User: The target is UPF0248 protein M1425_2629 from Saccharolobus islandicus.

Target sequence: MKIKDAVNMIRWKYREKIDDYVVIIIDRLTENGLKEISFSEIDDVDNNYLYLKSEENTVIPLHRVLMIKRKSDNALIWKR

Starting binder: HLSPAERREKNKKLFRKVFKEIMKLLDKVKKGGIKEPDKKLVKKLVKKAFKKFPEVKNDKLVEKRVIEMVEDEVEHYLEQNQ

Modelled complex:
């Protein structure tokens, strides 16, 4: 399953529990090289980019996404 | 004047147009055989994107995001073709 489809499936299926889901991305500015983004921050996704709700118009290339996890049980939902 | 949501939607459409142009240009470069990251390539593609989509330069945040997009896509493209 492609990352776009996984993101859209989670946003649609688990919309009432969306705060429980996070995207893990590569981020060279962090100490461990990874950053966690809550699904509640996601505005939209297309074939190439994840769009955040931030006023700074933040976009994340989908190729930087490593995995999707559920926080409540630490389940791995999707992995690159 | 646009609402924040309208501005985000406008910017998404513009980013998609810029992305299509960058990938078109990178495909032409691929046929020319680039093997490694080249800072000149990033600058060249940014200049071409700004020429075709001058509205990008009307907002410093949009301009910054386009430059970041070109840098990332050039790096990613070259990594895949090693």
């Amino acid at each position: 399953m492609k990352i776009k489809d996984a993101v859209n499936m989670i946003r649609w299926k688990y919309r009432e529990k969306i705060d429980d889901y996070v995207v893990i991305i590569i981020d060279r500015l962090t100490e461990n090289g990874l950053k966690e983004i809550s699904f509640s921050e996601i505005d939209d996704v297309d074939n190439n980019y994840l769009y955040l709700k931030s006023e700074e118009n933040t976009v994340i290339p989908l190729h930087r996404v490593l995995m999707i996890k559920r926080k409540s049980d630490n389940a791995l939902i999707w992995k690159r | 004047h646009l609402s924040p949501a309208e501005r985000r939607e406008k910017n998404k459409k513009l980013f998609r147009k810029v992305f299509k142009e960058i990938m078109k240009l990178l495909d032409k470069v691929k046929k020319g055989g680039i093997k490694e990251p080249d800072k000149k390539l990033v600058k060249k593609l940014v200049k071409k994107a700004f020429k075709k989509f001058p509205e990008v330069k009307n907002d410093k945040l949009v301009e910054k995001r386009v430059i970041e997009m070109v840098e990332d896509e050039v790096e990613h493209y070259l990594e895949q073709n090693q």

All structures and binding effects here, however plausible, are computed rather than measured.

Predict the consequence of the binder swap R16H for target engagement.

Advisor: Probably weaker engagement. Arg16, on the binder's first helix, forms salt bridges with the target's Asp44 and Asp46. Histidine is shorter and mostly neutral, so likely a poor substitute, though the mutant has no reliable pose to confirm this.

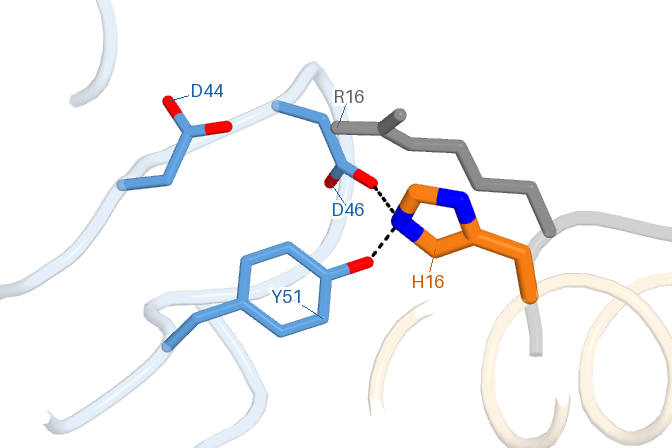
R16H beside target Asp44, Asp46 and Tyr51, with the old side chain gray, the new one orange and target residues blue. In every panel, a dashed line is a polar contact in that particular model; the text goes by what most predictions agree on, which may be fewer bonds.

User: Does R8A with K12R and R65Q favour binding or disfavour it?

Advisor: Disfavours it heavily, by prediction. In the incumbent, the best design so far, Lys12 pairs with target Asp43 and Asp44, Arg65 on the fourth helix pairs with target Glu56, and Arg8 only grazes the surface. The mutant cannot be placed confidently, and no single swap can be blamed.

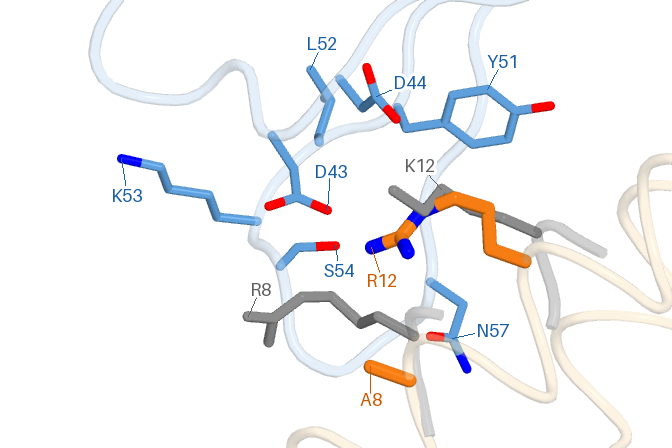
K12R and R8A, overlaid on the incumbent's pose, near target Asp43, Asp44 and Lys53.

User: Can you tell me whether L61G with E73R and E75D improves or worsens binding?

Advisor: Worsens it greatly, as modelled. On the fourth helix, Leu61 rests against target Glu56, Glu73 hydrogen-bonds to target Tyr49, and Glu75 bridges target Arg28 and Arg64. The mutant's pose is uncertain, but glycine may loosen the helix, while reversing one charge and shortening another could upset these pairings.

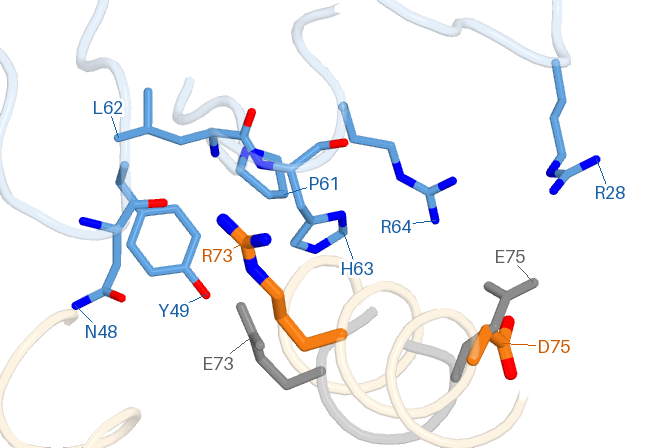
E73R and E75D, overlaid on the incumbent's pose, near target Arg28, Tyr49 and Arg64.

User: True or false: with K12L, R16P and D72N, the binder no longer binds as well as the incumbent.

Advisor: True, it is predicted to bind far less well. The swaps remove positive charges facing the target's aspartates and a negative charge paired with its Arg64. Proline may also distort the first helix, though no dependable pose shows what matters most.

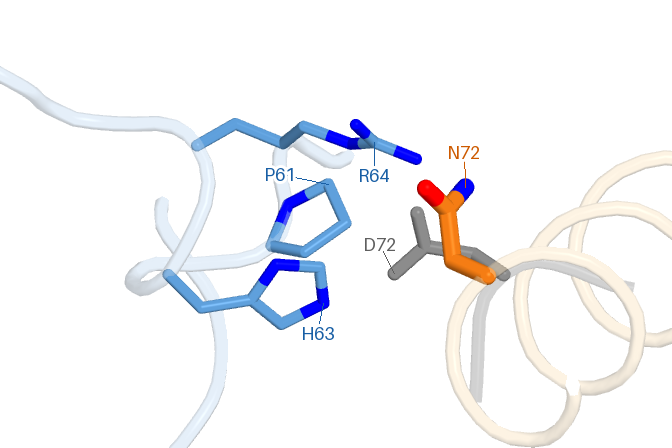
D72N, overlaid on the incumbent's pose, near target Pro61, His63 and Arg64.

User: Up, down, or flat: binding after A5K, K12I and R65Q?

Advisor: Down, by prediction. Binder Ala5 has no lasting target contact, whereas Lys12 and Arg65 both make salt bridges. Losing those charges is a plausible cause, but the mutant's placement is unresolved.

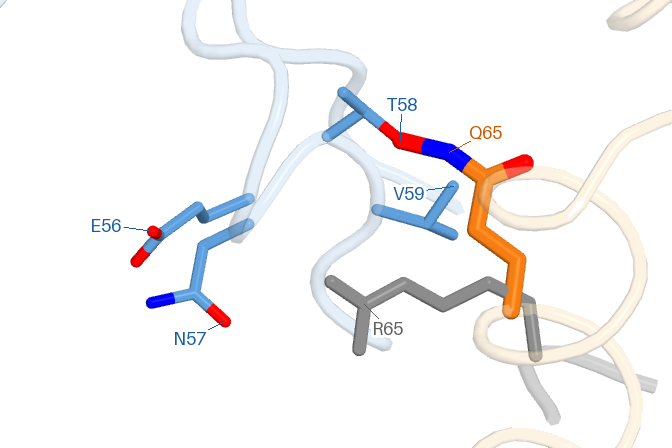
R65Q beside target Glu56, Asn57, Thr58 and Val59.

User: Relative to the incumbent, would H76R be expected to raise or lower binding?

Advisor: Raise it, most likely, and by a lot. Both old and new side chains lie against target His63 from the fourth helix, so that contact alone doesn't explain the gain. Elsewhere, binder Arg8 gains a hydrogen bond to the backbone of target Lys53, Phe15 meets target Tyr51, and Leu61 meets target Asn57, suggesting a better overall fit. This mutant becomes the incumbent.

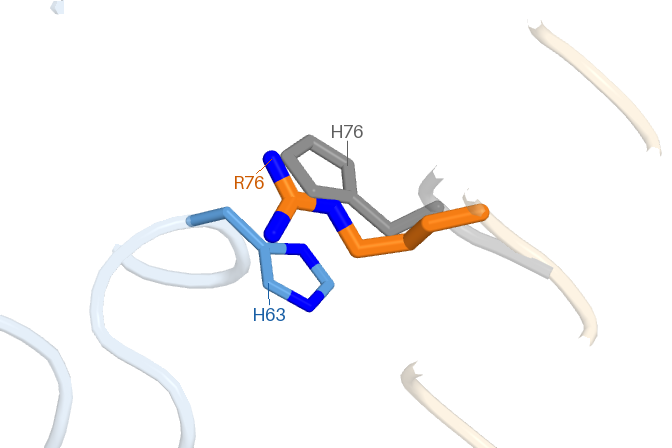
H76R beside target His63.

User: Predict the consequence of adding K12R, L61H and E68M.

Advisor: Probably much weaker engagement. The salt bridge from position 12 moves from target Asp44 to Asp43, and position 61 shifts from target Glu56 and Asn57 to Glu55. Binder Met68 finds no steady partner, while Arg8 and Arg65 each lose a hydrogen bond to the target's backbone, which may contribute.

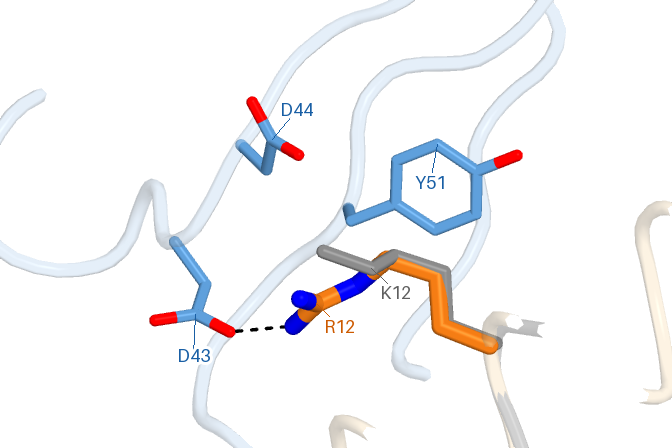
K12R beside target Asp43, Asp44 and Tyr51.

User: Does K12R with L61H and R65Q favour binding or disfavour it?

Advisor: Disfavours it, as modelled. Binder Arg12 pairs with target Asp43 rather than Asp44, and His61 touches target Glu56. Gln65 lacks arginine's hydrogen bonds to the target backbone at Glu56 and Asn57, but its share of the loss isn't isolated.

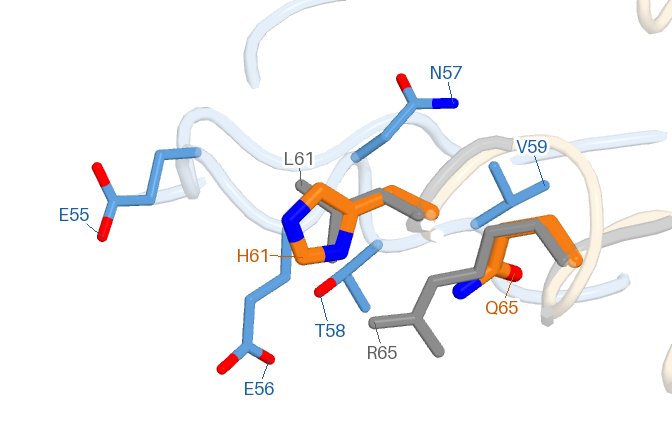
R65Q and L61H beside the target stretch from Glu55 to Val59.

User: Can you tell me whether R8A with F19H and V46R improves or worsens binding?

Advisor: Worsens it sharply, by prediction. Binder Ala8 gives up a salt bridge to target Asp43 and contacts with target Lys53. His19 keeps phenylalanine's target partners, Asn48 and Tyr49, and position 46, on the second helix, makes no steady contact either way. That makes R8A the main suspect.

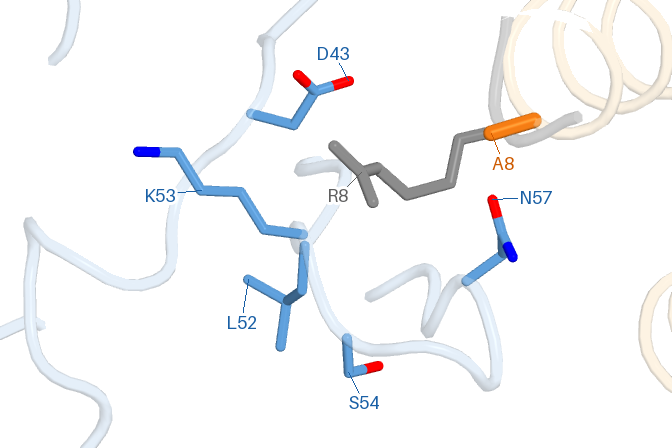
R8A near target Asp43, Lys53 and Asn57.

User: True or false: with R8A alone, the binder no longer binds as well as the incumbent.

Advisor: True, predicted binding is far weaker, and no clear pose emerges. This isolates Arg8 as important, probably because its long, charged side chain ties the first helix to target Asp43 and Lys53.

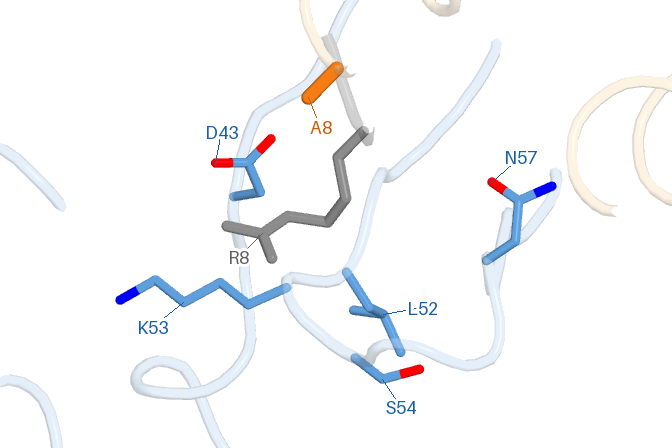
R8A alone, near target Asp43, Leu52 and Lys53.

User: Up, down, or flat: binding after K12I, V46R and R65Q?

Advisor: Far down, as computed. Binder Ile12 still touches target Tyr51 but cannot make lysine's salt bridge with target Asp44. Gln65 keeps only part of arginine's hold on the target loop, and Arg46 has no stable partner. The lost charge at position 12 may matter, but it isn't tested alone.

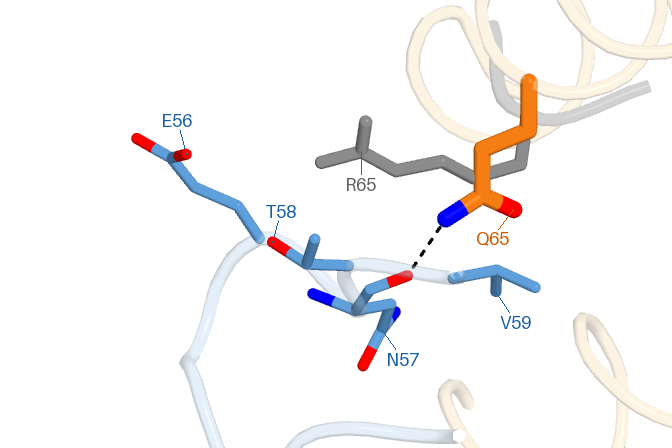
R65Q beside the target stretch from Glu56 to Val59.

User: Relative to the incumbent, would E68M be expected to raise or lower binding?

Advisor: Lower it, most likely. Neither side chain at this fourth-helix position steadily touches the target, so the effect seems indirect. Binder Arg8 loses its hydrogen bond to target Lys53, and Leu61 leaves target Glu56 and Asn57.

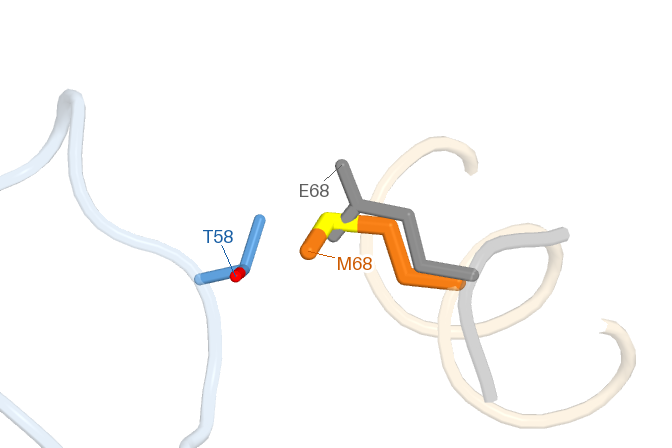
E68M near target Thr58.

User: Predict the consequence of F15G, R16L and E75Y for target engagement.

Advisor: Probably much weaker engagement. The swaps remove the ring lying against target Tyr49, Tyr51 and Val59, the positive charge facing target Asp44 and Asp46, and the acid paired with target Arg28. Any of these could hurt, and the mutant has no trustworthy pose.

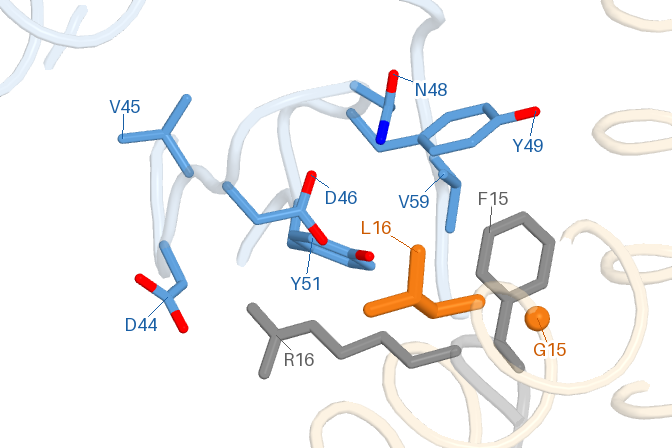
R16L and F15G, overlaid on the incumbent's pose, near target Asp44, Asp46, Tyr51 and Val59.

User: Does R65Q alone favour binding or disfavour it?

Advisor: Neither, the prediction suggests. Glutamine loses the hydrogen bond to target Glu56 but still bonds to the backbone of target Asn57 and touches its Val59, which apparently suffices. The losses in earlier H76R mutants carrying R65Q therefore probably involve the accompanying swaps. The incumbent keeps Arg65.

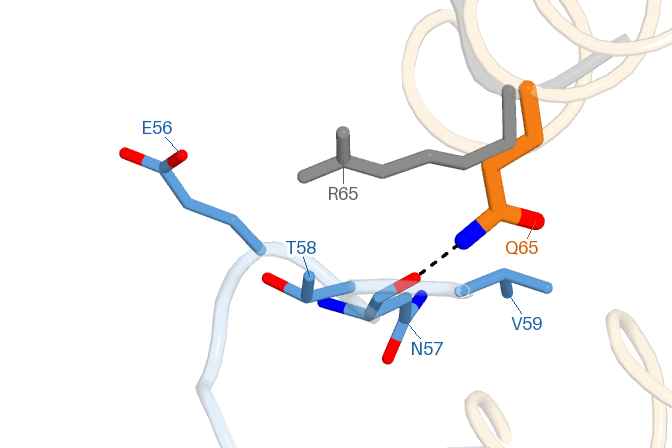
R65Q alone, beside target Glu56, Asn57 and Val59.

User: Can you tell me whether R65Y improves or worsens binding?

Advisor: Worsens it greatly, as modelled. Tyrosine hydrogen-bonds to target Thr58 instead of the backbone of target Glu56 and Asn57. A flexible polar side chain, arginine or glutamine, seems to reach that loop backbone better than a rigid ring.

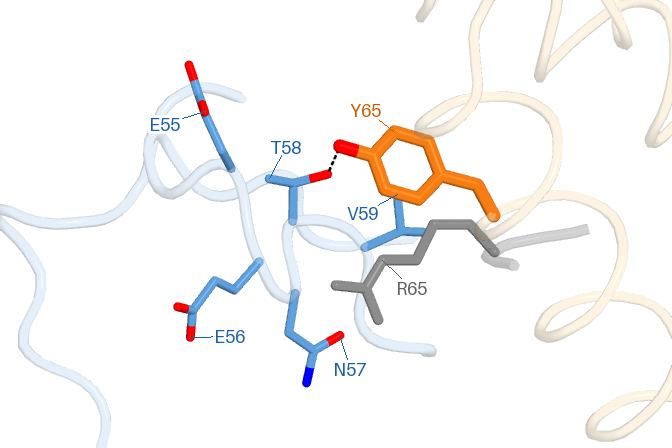
R65Y beside target Glu56, Asn57, Thr58 and Val59.

User: True or false: with F15I, the binder no longer binds as well as the incumbent.

Advisor: True, it is expected to bind less well. Binder Phe15 spans target Tyr49, Tyr51 and Val59, whereas isoleucine touches only target Asn57. A broad aromatic ring probably covers this strand surface better than a smaller, branched side chain.

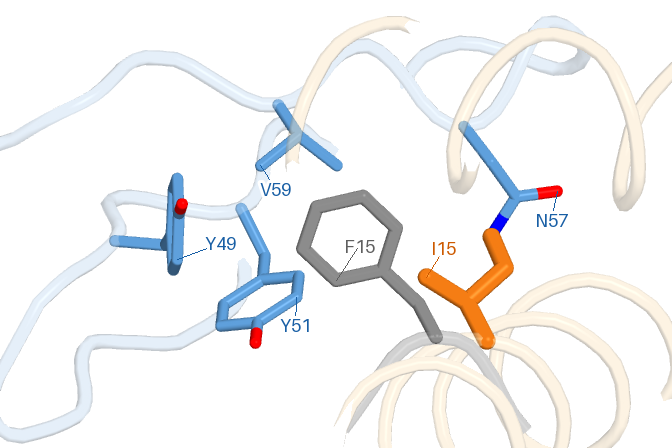
F15I beside target Tyr49, Tyr51, Asn57 and Val59.

User: Up, down, or flat: binding after K12R, F19H and L61H?

Advisor: Up, by prediction, and all three swaps join the incumbent. Binder Arg12 bridges both target Asp43 and Asp44, where lysine reaches only Asp44. His19 stays against target Asn48 and Tyr49, His61 stays against target Glu56, and binder Asn11 and Phe15 gain contact with target Asn57, though Arg8 loses its backbone hydrogen bond. The wider charge pairing may help, but each swap also appears in losing mutants, so none earns the credit alone.

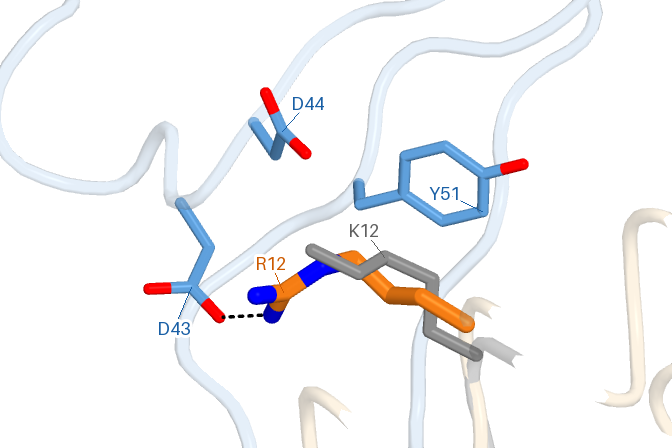
K12R beside target Asp43, Asp44 and Tyr51.

User: Relative to this incumbent, would R8Y be expected to raise or lower binding?

Advisor: Lower it, most likely, and steeply. Tyrosine lies against target Ser54 and Glu55, giving up arginine's salt bridge with target Asp43 and contact with its Lys53. Since alanine also fares badly, charge and reach appear to matter more than bulk.

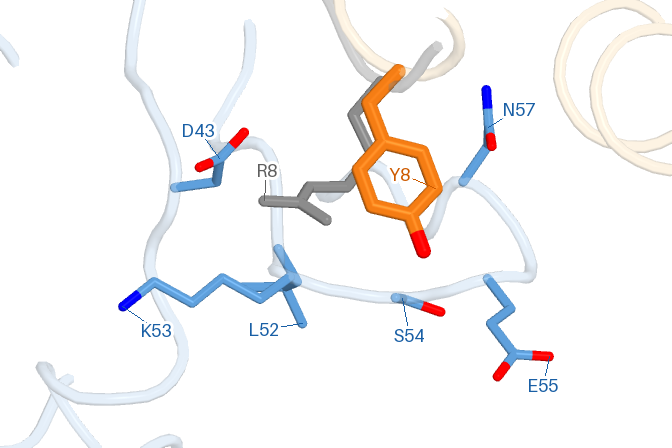
R8Y near target Asp43, Lys53, Ser54 and Glu55.

User: Which design is best overall?

Advisor: The one carrying H76R, K12R, F19H and L61H. It has a confidently modelled interface and is predicted to bind far better than the starting binder.

Final sequence: HLSPAERREKNRKLFRKVHKEIMKLLDKVKKGGIKEPDKKLVKKLVKKAFKKFPEVKNDKHVEKRVIEMVEDEVERYLEQNQ

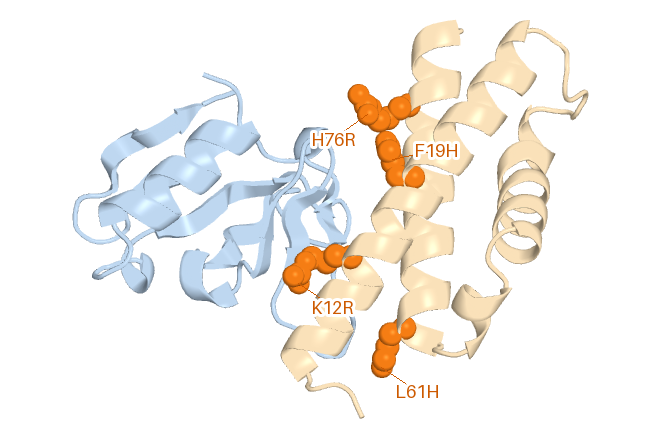
The final complex, with the target pale blue, the binder pale orange and the side chains changed from the start as orange spheres.

User: What does this target want from a binder?

Advisor: The predictions favour long, positive side chains at binder positions 8, 12 and 16, facing the target's acidic Asp43, Asp44 and Asp46. Beside them, they favour an aromatic ring at 15 over target Tyr51 and Val59, while either phenylalanine or histidine at 19 covers target Asn48 and Tyr49.

On the fourth helix, they favour arginine over histidine at 76, against target His63, and a flexible hydrogen-bond donor at 65 for the target's loop around Asn57. The best design also keeps acids at 72 and 75 for target Arg64 and Arg28, though these are only ever swapped in combination.

The swaps to avoid, by prediction, are alanine or tyrosine at 8, isoleucine at 15, histidine at 16, tyrosine at 65 and methionine at 68. Combinations need judging as a whole, since K12R and L61H win or lose depending on the swap that accompanies them.